Interviewer: The target is an anti-sigma factor antagonist from Cyanophyceae: MELLILTPATQESYGQPPTTITLPMTRLDSTQVTGFKQQYEAQVAGQACHLGIDLSRVEFLDSAGLGALVACHKHVRALGGQMGLIAPRNVILRLLQMTSLDKVLMVYASSEDFANNVGT

The starting binder is a nanobody: QVQLQESGGGLVQAGGSLRLSCAASGSISSINSMDWDRQAPGKQRELVATITSGGSTDYADSVKGRFTISRDNAKNTVYLQMNSLKPEDTAVYYCNAVILLGLGRLRAYWGQGTQVTVSS

A model of the two together, with the target as the first chain:
Amino acid sequence: MELLILTPATQESYGQPPTTITLPMTRLDSTQVTGFKQQYEAQVAGQACHLGIDLSRVEFLDSAGLGALVACHKHVRALGGQMGLIAPRNVILRLLQMTSLDKVLMVYASSEDFANNVGT
Amino acid sequence: QVQLQESGGGLVQAGGSLRLSCAASGSISSINSMDWDRQAPGKQRELVATITSGGSTDYADSVKGRFTISRDNAKNTVYLQMNSLKPEDTAVYYCNAVILLGLGRLRAYWGQGTQVTVSS
């Protein structure tokens, strides 16, 4: 048996299912960013994957929180994946738009919309 | 892009009624939610009413039973019927919309506001 079923070795995460983390906190600020970092690093485990961050419970986001989201984006991109934000409340969505971070951090209505459309 | 046009504000005596309208135009695939905020002089902006694409509504406690939010999907318009108006309802009322774009993406838009003044 020398017929090898070759799994493509790629730096892209197109063949891996997108993964979603739901943030449990209502405030993503300086007190919460370390826990957030530990959570997304554990989830990606040094592997390329598309990562969705569900913000539906987050009510407040300051400059430390925004910086943590950007750091997560850079981490996922360095591994060959793409990051998305999922279901932010209106006030958070407006903040992302006023800071122009929505042009870097793509925002989706649901985890299903993220999973179906990331990377396309 | 999407533009929001508020109308229907004005001067009214206490106990009277007004109906605010907010029409959304431009490149709209669907409206995910619309809401009304208000800001009285020297006060923080507060959410007044919200309506989702599925028709679910929510209201601030201060307006429950007096205000009704509704929508006309064919016209991409949301209405705020304000009955039994009180002087403390005096404020600039702002329309906000969260638009569902293609590929499951979200974007927020907001209007310039319309003045409501309730005299005793």

With residues numbered sequentially along each chain, where does it sit?

Designer: Its CDR3 loop pairs backbone to backbone with target Val107 and Ala109 and reaches Asn117. CDR3, CDR1 and framework residues also meet a helix bearing target Asn90, Leu93, Arg94 and Gln97. All structures and outcomes here come from computation, with no experimental test. Each trial mutates the binder's best version so far, the reference.

Interviewer: The first trial puts valine in place of Gly104 and asparagine in place of Arg107, both in CDR3. The glycine pairs with target Ala109's backbone, while the arginine touches Gln97 and forms a salt bridge with Asp102. Can this variant out-bind the reference?

Designer: No, it is predicted to fall far short. No reliable pose emerges, and either mutation could be responsible.

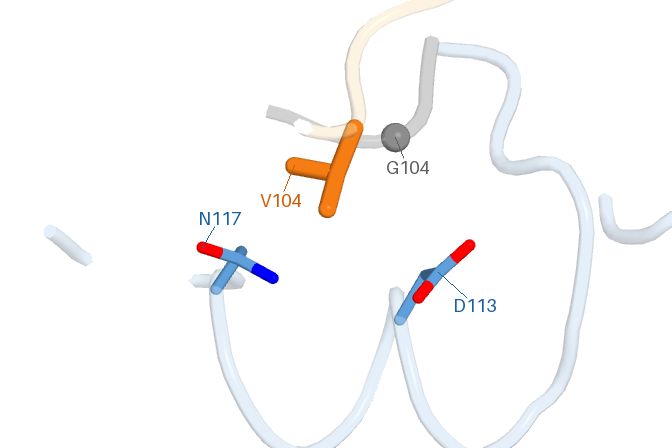
Valine in place of Gly104 near target Asp113 and Asn117, with old side chains gray, new ones orange and target residues blue. The close-ups each come from a single predicted structure, whose polar contacts are dashed; a bond that most other predictions lack is treated as absent in the text.

Interviewer: What's the verdict on glutamate in place of Asp35 in CDR1, which hydrogen-bonds to target Asn90, with isoleucine in place of Leu100 in CDR3, which grazes Ala109?

Designer: Favourable: predicted binding improves, and this becomes the reference. Glu35 keeps the hydrogen bond and also rests against Asn90, while Ile100 packs on Ala109. Longer reach and different branching may both tighten the fit.

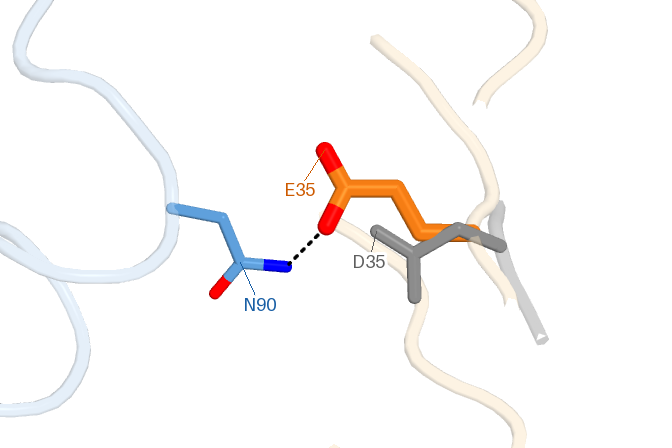
Glutamate in place of Asp35, with target Asn90.

Interviewer: Next come serine in place of Arg105 and of Leu106, and asparagine in place of Ala108. In CDR3, Arg105 lies on target Met106 and Tyr108, Leu106 covers Val107 through Ala109, and Ala108 touches Leu93 and bonds through its backbone to Gln97. How does the binder compare?

Designer: It is predicted to bind far worse, without a dependable pose. Two small serines probably sacrifice much of the packing.

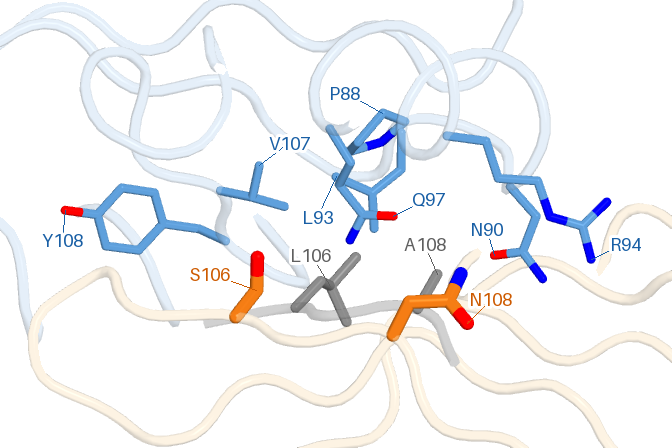
Serine in place of Leu106 and asparagine in place of Ala108, near target Leu93, Gln97 and Tyr108.

Interviewer: Take leucine in place of Ile100, proline in place of Leu103 and glutamine in place of Ala108. The originals meet target Ala109, Asn117 and the helix, respectively, with Leu103 both packing and making a backbone hydrogen bond. Is that neutral?

Designer: No, it's predicted to be very detrimental. The placement is uncertain, but proline's restricted backbone may disturb the loop near Asn117.

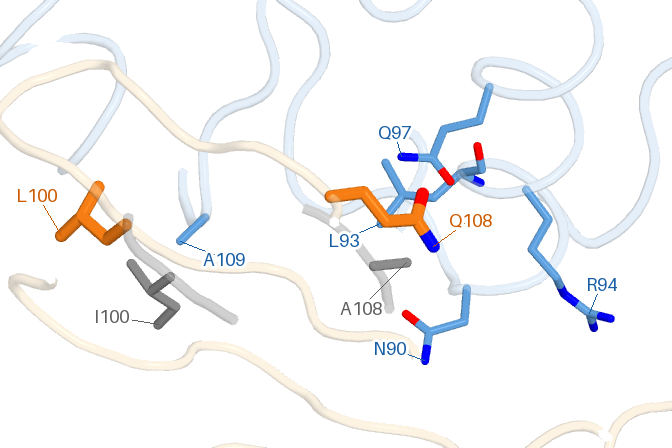
Glutamine in place of Ala108 and leucine in place of Ile100, near target Leu93, Gln97 and Ala109.

Interviewer: Can lysine in place of Glu35, phenylalanine in place of Leu106 and histidine in place of Arg107 beat the reference? These positions contact target Asn90, the Val107 stretch and Asp102, respectively.

Designer: No, expected binding is far weaker, and the pose is unresolved. Lysine could be repelled by target Arg94, or phenylalanine could crowd the paired backbones.

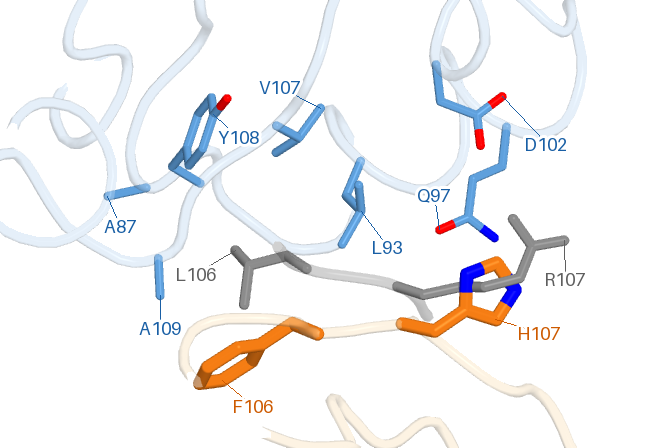
Phenylalanine in place of Leu106 and histidine in place of Arg107, overlaid on the earlier pose near target Asp102 and Tyr108.

Interviewer: What about serine in place of Gly54, glycine in place of Leu103 and serine in place of Ala108? Gly54, in CDR2, has no lasting contact, while the others meet target Asn117 and the helix.

Designer: Unfavourable, with much weaker predicted binding. Ser108 adds a hydrogen bond to target Gln97, binder Ser33 gains one to Asn90, and binder Glu35 pairs with Arg94. But Gly103 keeps only its backbone bond, so lost packing and a floppier loop may outweigh those gains.

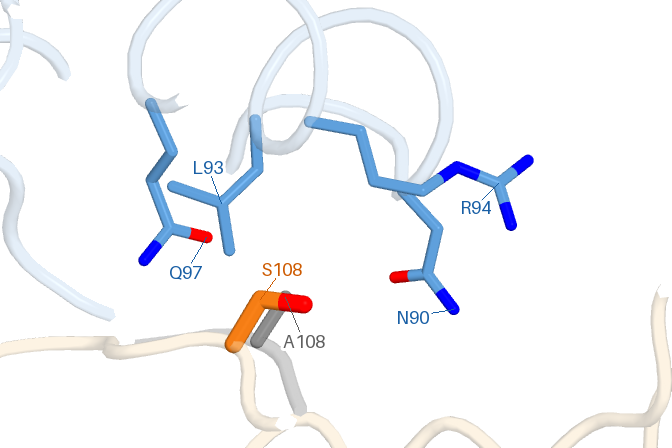
Serine in place of Ala108, near target Leu93 and Gln97.

Interviewer: With valine in place of Ile100, which packs on target Ala109, and glutamate in place of Arg107, the partner of Asp102, how does binding compare?

Designer: It is far worse in the prediction, which finds no trustworthy pose. Reversing the charge near Asp102 might hurt in this background, though that is unproven.

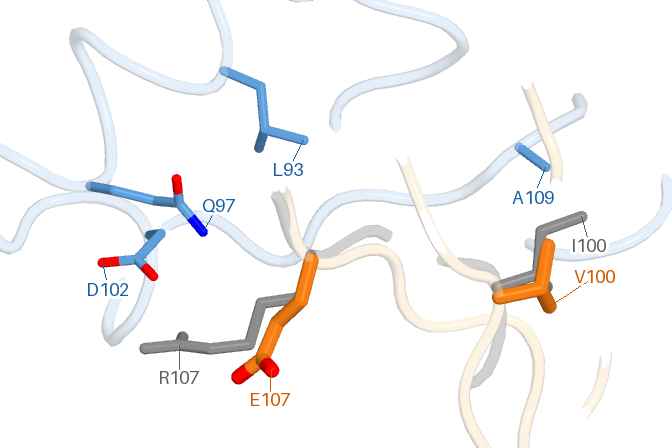
Glutamate in place of Arg107 and valine in place of Ile100, near target Asp102 and Ala109.

Interviewer: Binder Val98, in CDR3, sits against target Asn90 and Leu93, Ile100 against Ala109, and Ala108 against Leu93. Is it neutral to put tyrosine in place of Val98, methionine in place of Ile100 and threonine in place of Ala108?

Designer: No, the computed loss is large, with no settled arrangement. Tyrosine may be too bulky against the helix.

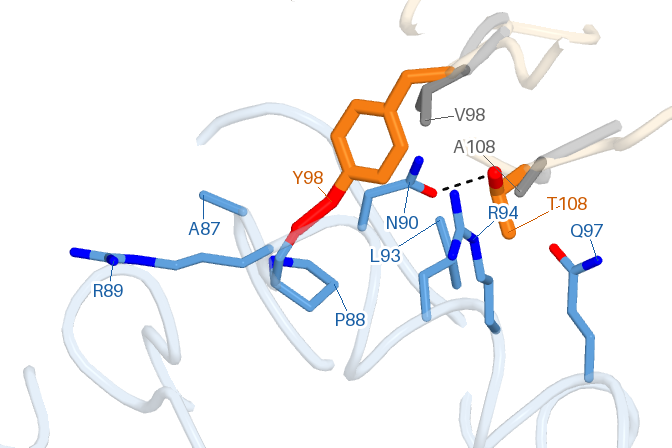
Threonine in place of Ala108 and tyrosine in place of Val98, near target Asn90 and Leu93.

Interviewer: Can leucine in place of Gly104, lysine in place of Arg105 and proline in place of Arg107 do better? The originals engage target Ala109, Met106 and Tyr108, and Asp102.

Designer: No, predicted binding falls far short. There is no credible pose, perhaps because losing glycine and adding proline both restrict how CDR3 bends.

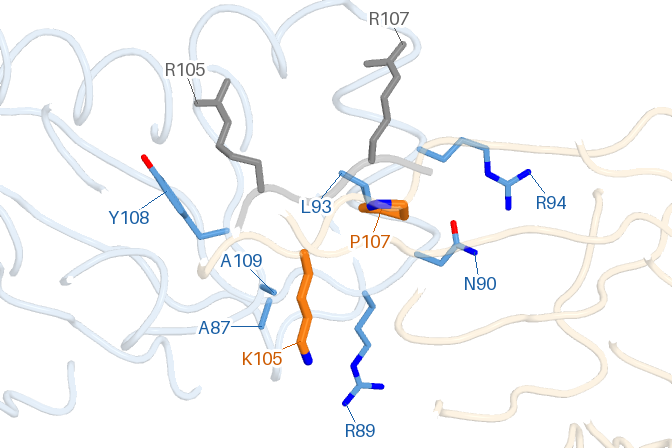
Proline in place of Arg107 and lysine in place of Arg105, overlaid on the earlier pose near target Leu93 and Tyr108.

Interviewer: What's the verdict on proline in place of Asn96, isoleucine in place of Val98 and methionine in place of Leu106? Asn96, in CDR3, brushes target Asn90, Val98 packs on Asn90 and Leu93, and Leu106 lines the Val107 stretch.

Designer: Unfavourable, with weaker modelled binding. Pro96 skims target Arg94, Ile98 keeps valine's contacts, and Met106 trades packing on Val107 for Leu93 while keeping its backbone bond. Binder Glu35 gains a salt bridge to Arg94 but stops packing on Asn90. These exchanges don't clearly explain the loss.

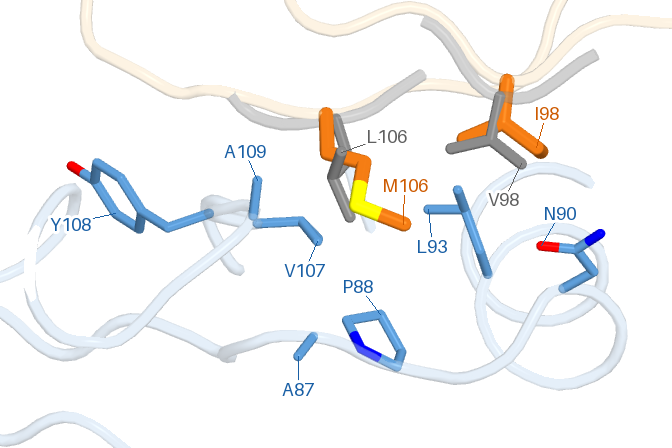
Methionine in place of Leu106 and isoleucine in place of Val98, near target Asn90, Leu93 and Val107.

Interviewer: Now aspartate in place of Gly104, histidine in place of Arg105 and isoleucine in place of Leu106, all of which lie along target Met106 through Ala109. How does that compare?

Designer: Predicted binding is much worse, and the pose is unreliable. Changing three neighbours may upset the backbone pairing.

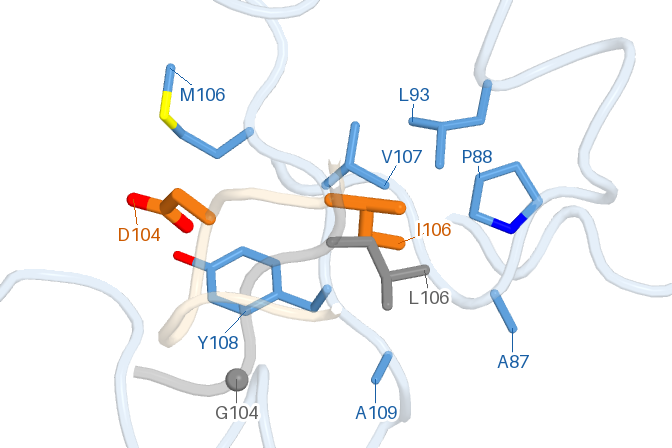
Isoleucine in place of Leu106 and aspartate in place of Gly104, overlaid on the earlier pose near target Val107 through Ala109.

Interviewer: Is alanine in place of Gly104, the backbone partner of target Ala109, neutral alongside serine in place of Arg105, which covers Met106 and Tyr108?

Designer: No, it's computed to be strongly detrimental, with no convincing placement. Even a methyl group may be unwelcome at 104, though losing arginine's packing could equally explain it.

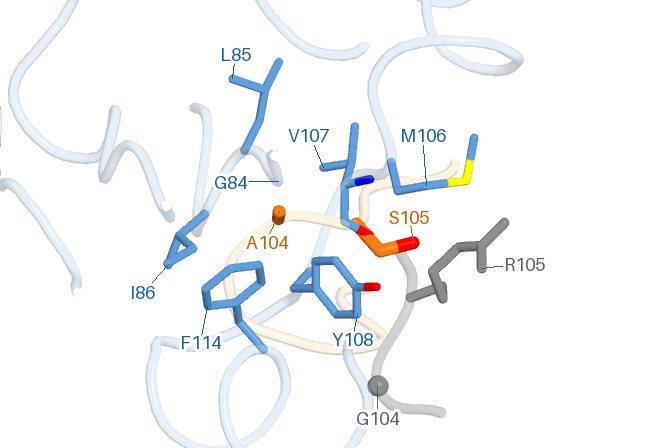
Alanine in place of Gly104 and serine in place of Arg105, overlaid on the earlier pose near target Met106 and Tyr108.

Interviewer: Can aspartate in place of Glu35, glycine in place of Leu103 and leucine in place of Ala108 out-bind the reference? The originals pack on target Asn90, Asn117 and Leu93, respectively.

Designer: No, it falls short in the prediction. Leu108 adds contact with target Arg94, but Asp35 and Gly103 keep only their hydrogen bonds. Their lost packing probably costs more than leucine offers.

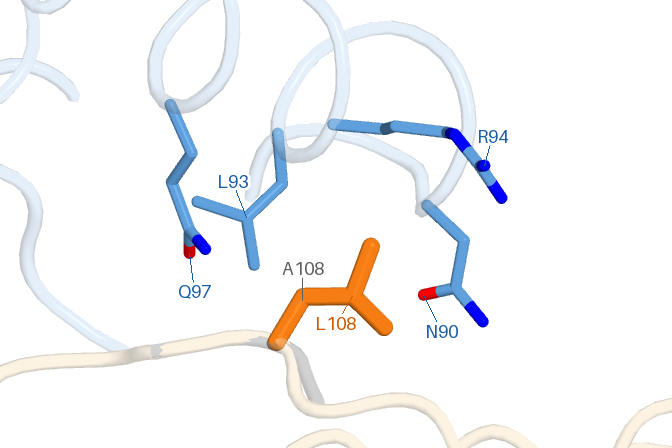
Leucine in place of Ala108, near target Leu93, Arg94 and Gln97.

Interviewer: What's the verdict on methionine in place of Gly104, paired with target Ala109, and asparagine in place of Ala108, beside Leu93 and Gln97?

Designer: Very unfavourable for predicted binding, with no firm pose. Every replacement of Gly104 has accompanied a large loss, suggesting a need for glycine's small size or flexibility, although none is isolated.

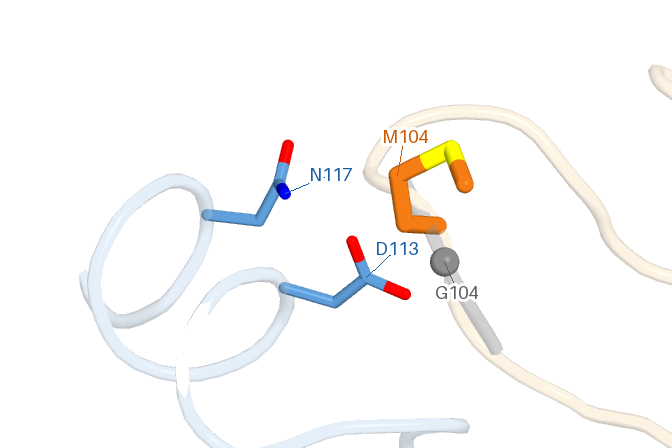
Methionine in place of Gly104, near target Asp113 and Asn117.

Interviewer: Consider histidine in place of Glu35, asparagine in place of Asp58 and leucine in place of Ala108. Glu35 meets target Asn90, Asp58 in CDR2 has no steady partner, and Ala108 touches Leu93 and Gln97. How does this compare?

Designer: It is predicted to bind better and becomes the reference. His35 both bonds to and packs on Asn90, Asn58 stays uninvolved, and Leu108 extends to target Arg94. Binder Val98 loses target Leu93, and Leu106 loses Tyr108. Fuller coverage of the helix may help, but the credit can't be divided.

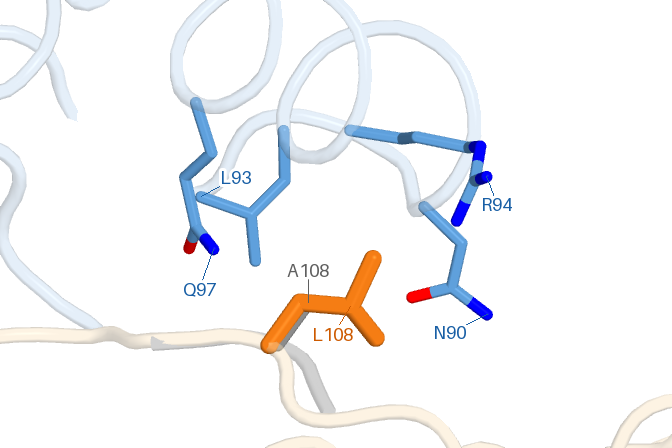
Leucine in place of Ala108, near target Leu93, Arg94 and Gln97.

Interviewer: Is it neutral to put tryptophan in place of Leu103, leucine in place of Arg105 and proline in place of Leu108? They currently touch target Asn117, Met106 and Tyr108, and the helix.

Designer: No, a large loss is predicted, leaving the pose in doubt. Proline lacks a backbone hydrogen to donate, which could break the bond to target Gln97.

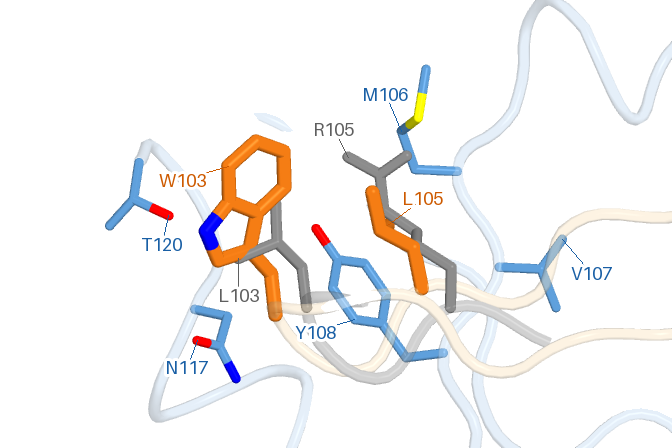
Tryptophan in place of Leu103 and leucine in place of Arg105, near target Met106, Tyr108 and Asn117.

Interviewer: Can valine in place of Ser29, valine in place of Ile100 and glutamate in place of Arg107 beat the reference? Ser29, in CDR1, has no stable contact, Ile100 touches target Ala109, and Arg107 meets Gln97 and Asp102.

Designer: Yes, predicted binding improves, giving a new reference. Val100 still packs on Ala109, while Val29 and Glu107 have no steady partners. Binder Asp37 and Asn96 gain a salt bridge and a hydrogen bond to target Arg94, binder Arg45 no longer sits near that like charge, and Val98 gains packing on Asn90. That may outweigh the lost contacts, including binder Leu106 with Leu93 and Trp110 with Met98. The same mutations at 100 and 107 fared badly earlier, so Val29 or the changed background apparently matters.

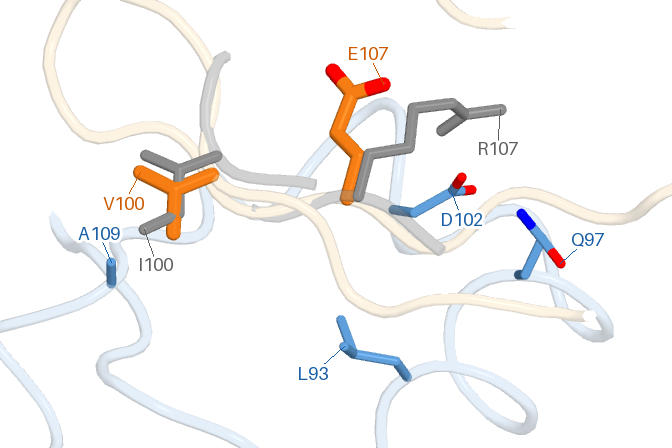
Glutamate in place of Arg107 and valine in place of Ile100, near target Gln97, Asp102 and Ala109.

Interviewer: What about glutamate in place of Asn32, aspartate in place of His35 and glycine in place of Leu103? Asn32, in CDR1, has no regular contact, while the others pack on target Asn90 and Asn117.

Designer: Unfavourable, with far weaker predicted binding. Asp35 gains a salt bridge to target Arg94 and binder Leu106 regains Leu93, while Glu32 stays uninvolved. Packing disappears at both 35 and 103, the likeliest cost.

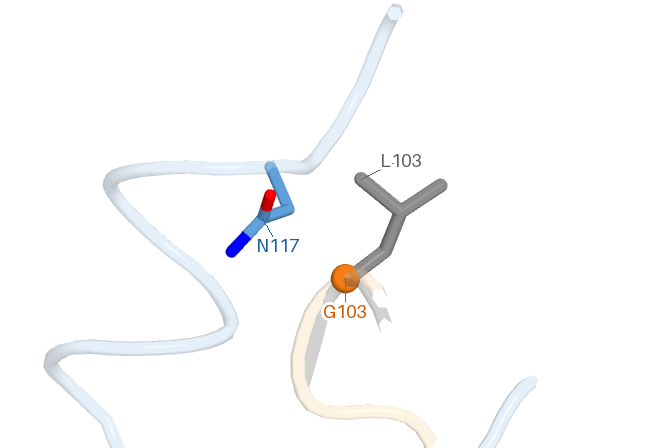
Glycine in place of Leu103, with target Asn117.

Interviewer: And how does aspartate in place of His35, at target Asn90, compare when joined by proline in place of Leu103, at Asn117?

Designer: It is expected to bind far worse, with no secure pose. Aspartate offers less packing surface, and proline may distort the loop.

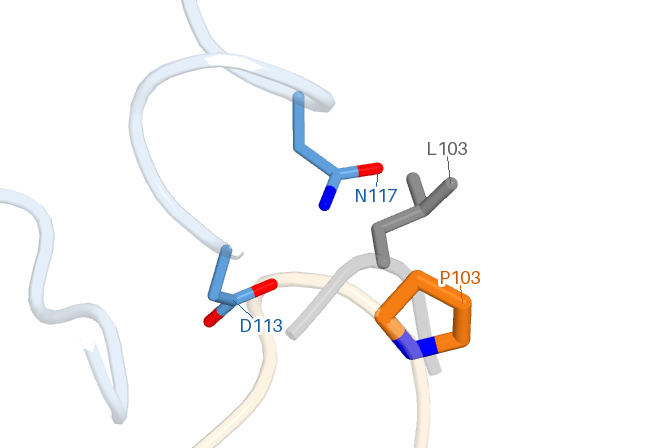
Proline in place of Leu103, near target Asp113 and Asn117.

Interviewer: Which design is best overall?

Designer: The one carrying Val29, His35, Asn58, Val100, Glu107 and Leu108. It is predicted to bind far better than the start, through a confidently modelled interface: QVQLQESGGGLVQAGGSLRLSCAASGSIVSINSMHWDRQAPGKQRELVATITSGGSTNYADSVKGRFTISRDNAKNTVYLQMNSLKPEDTAVYYCNAVIVLGLGRLELYWGQGTQVTVSS

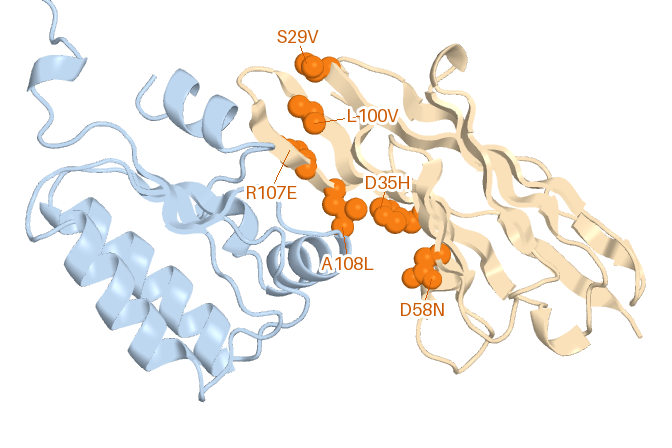
The final complex, with the target pale blue, the binder pale orange and side chains that differ from the start as orange spheres.

Interviewer: What does this target want from a binder?

Designer: The predictions favor keeping the binder's CDR3 run of Leu103, Gly104, Arg105 and Leu106: leucine against target Asn117, glycine pairing with Ala109, a long side chain over Met106 and Tyr108, and leucine pairing with Val107. A branched hydrophobic residue at binder 100 covers Ala109.

On the target helix, they favor a residue at binder 35 that both bonds to and packs on Asn90, such as histidine, with compact Val98 and hydrophobic Leu108 against Leu93. Binder Asp37 and Asn96 give Arg94 polar partners, while Trp110 packs on it. The salt bridge to target Asp102 appears dispensable in the right background.

Avoid prolines in CDR3, side chains at 104, and trading packing for extra polar bonds. Because the mutations come in groups, these preferences remain inferences.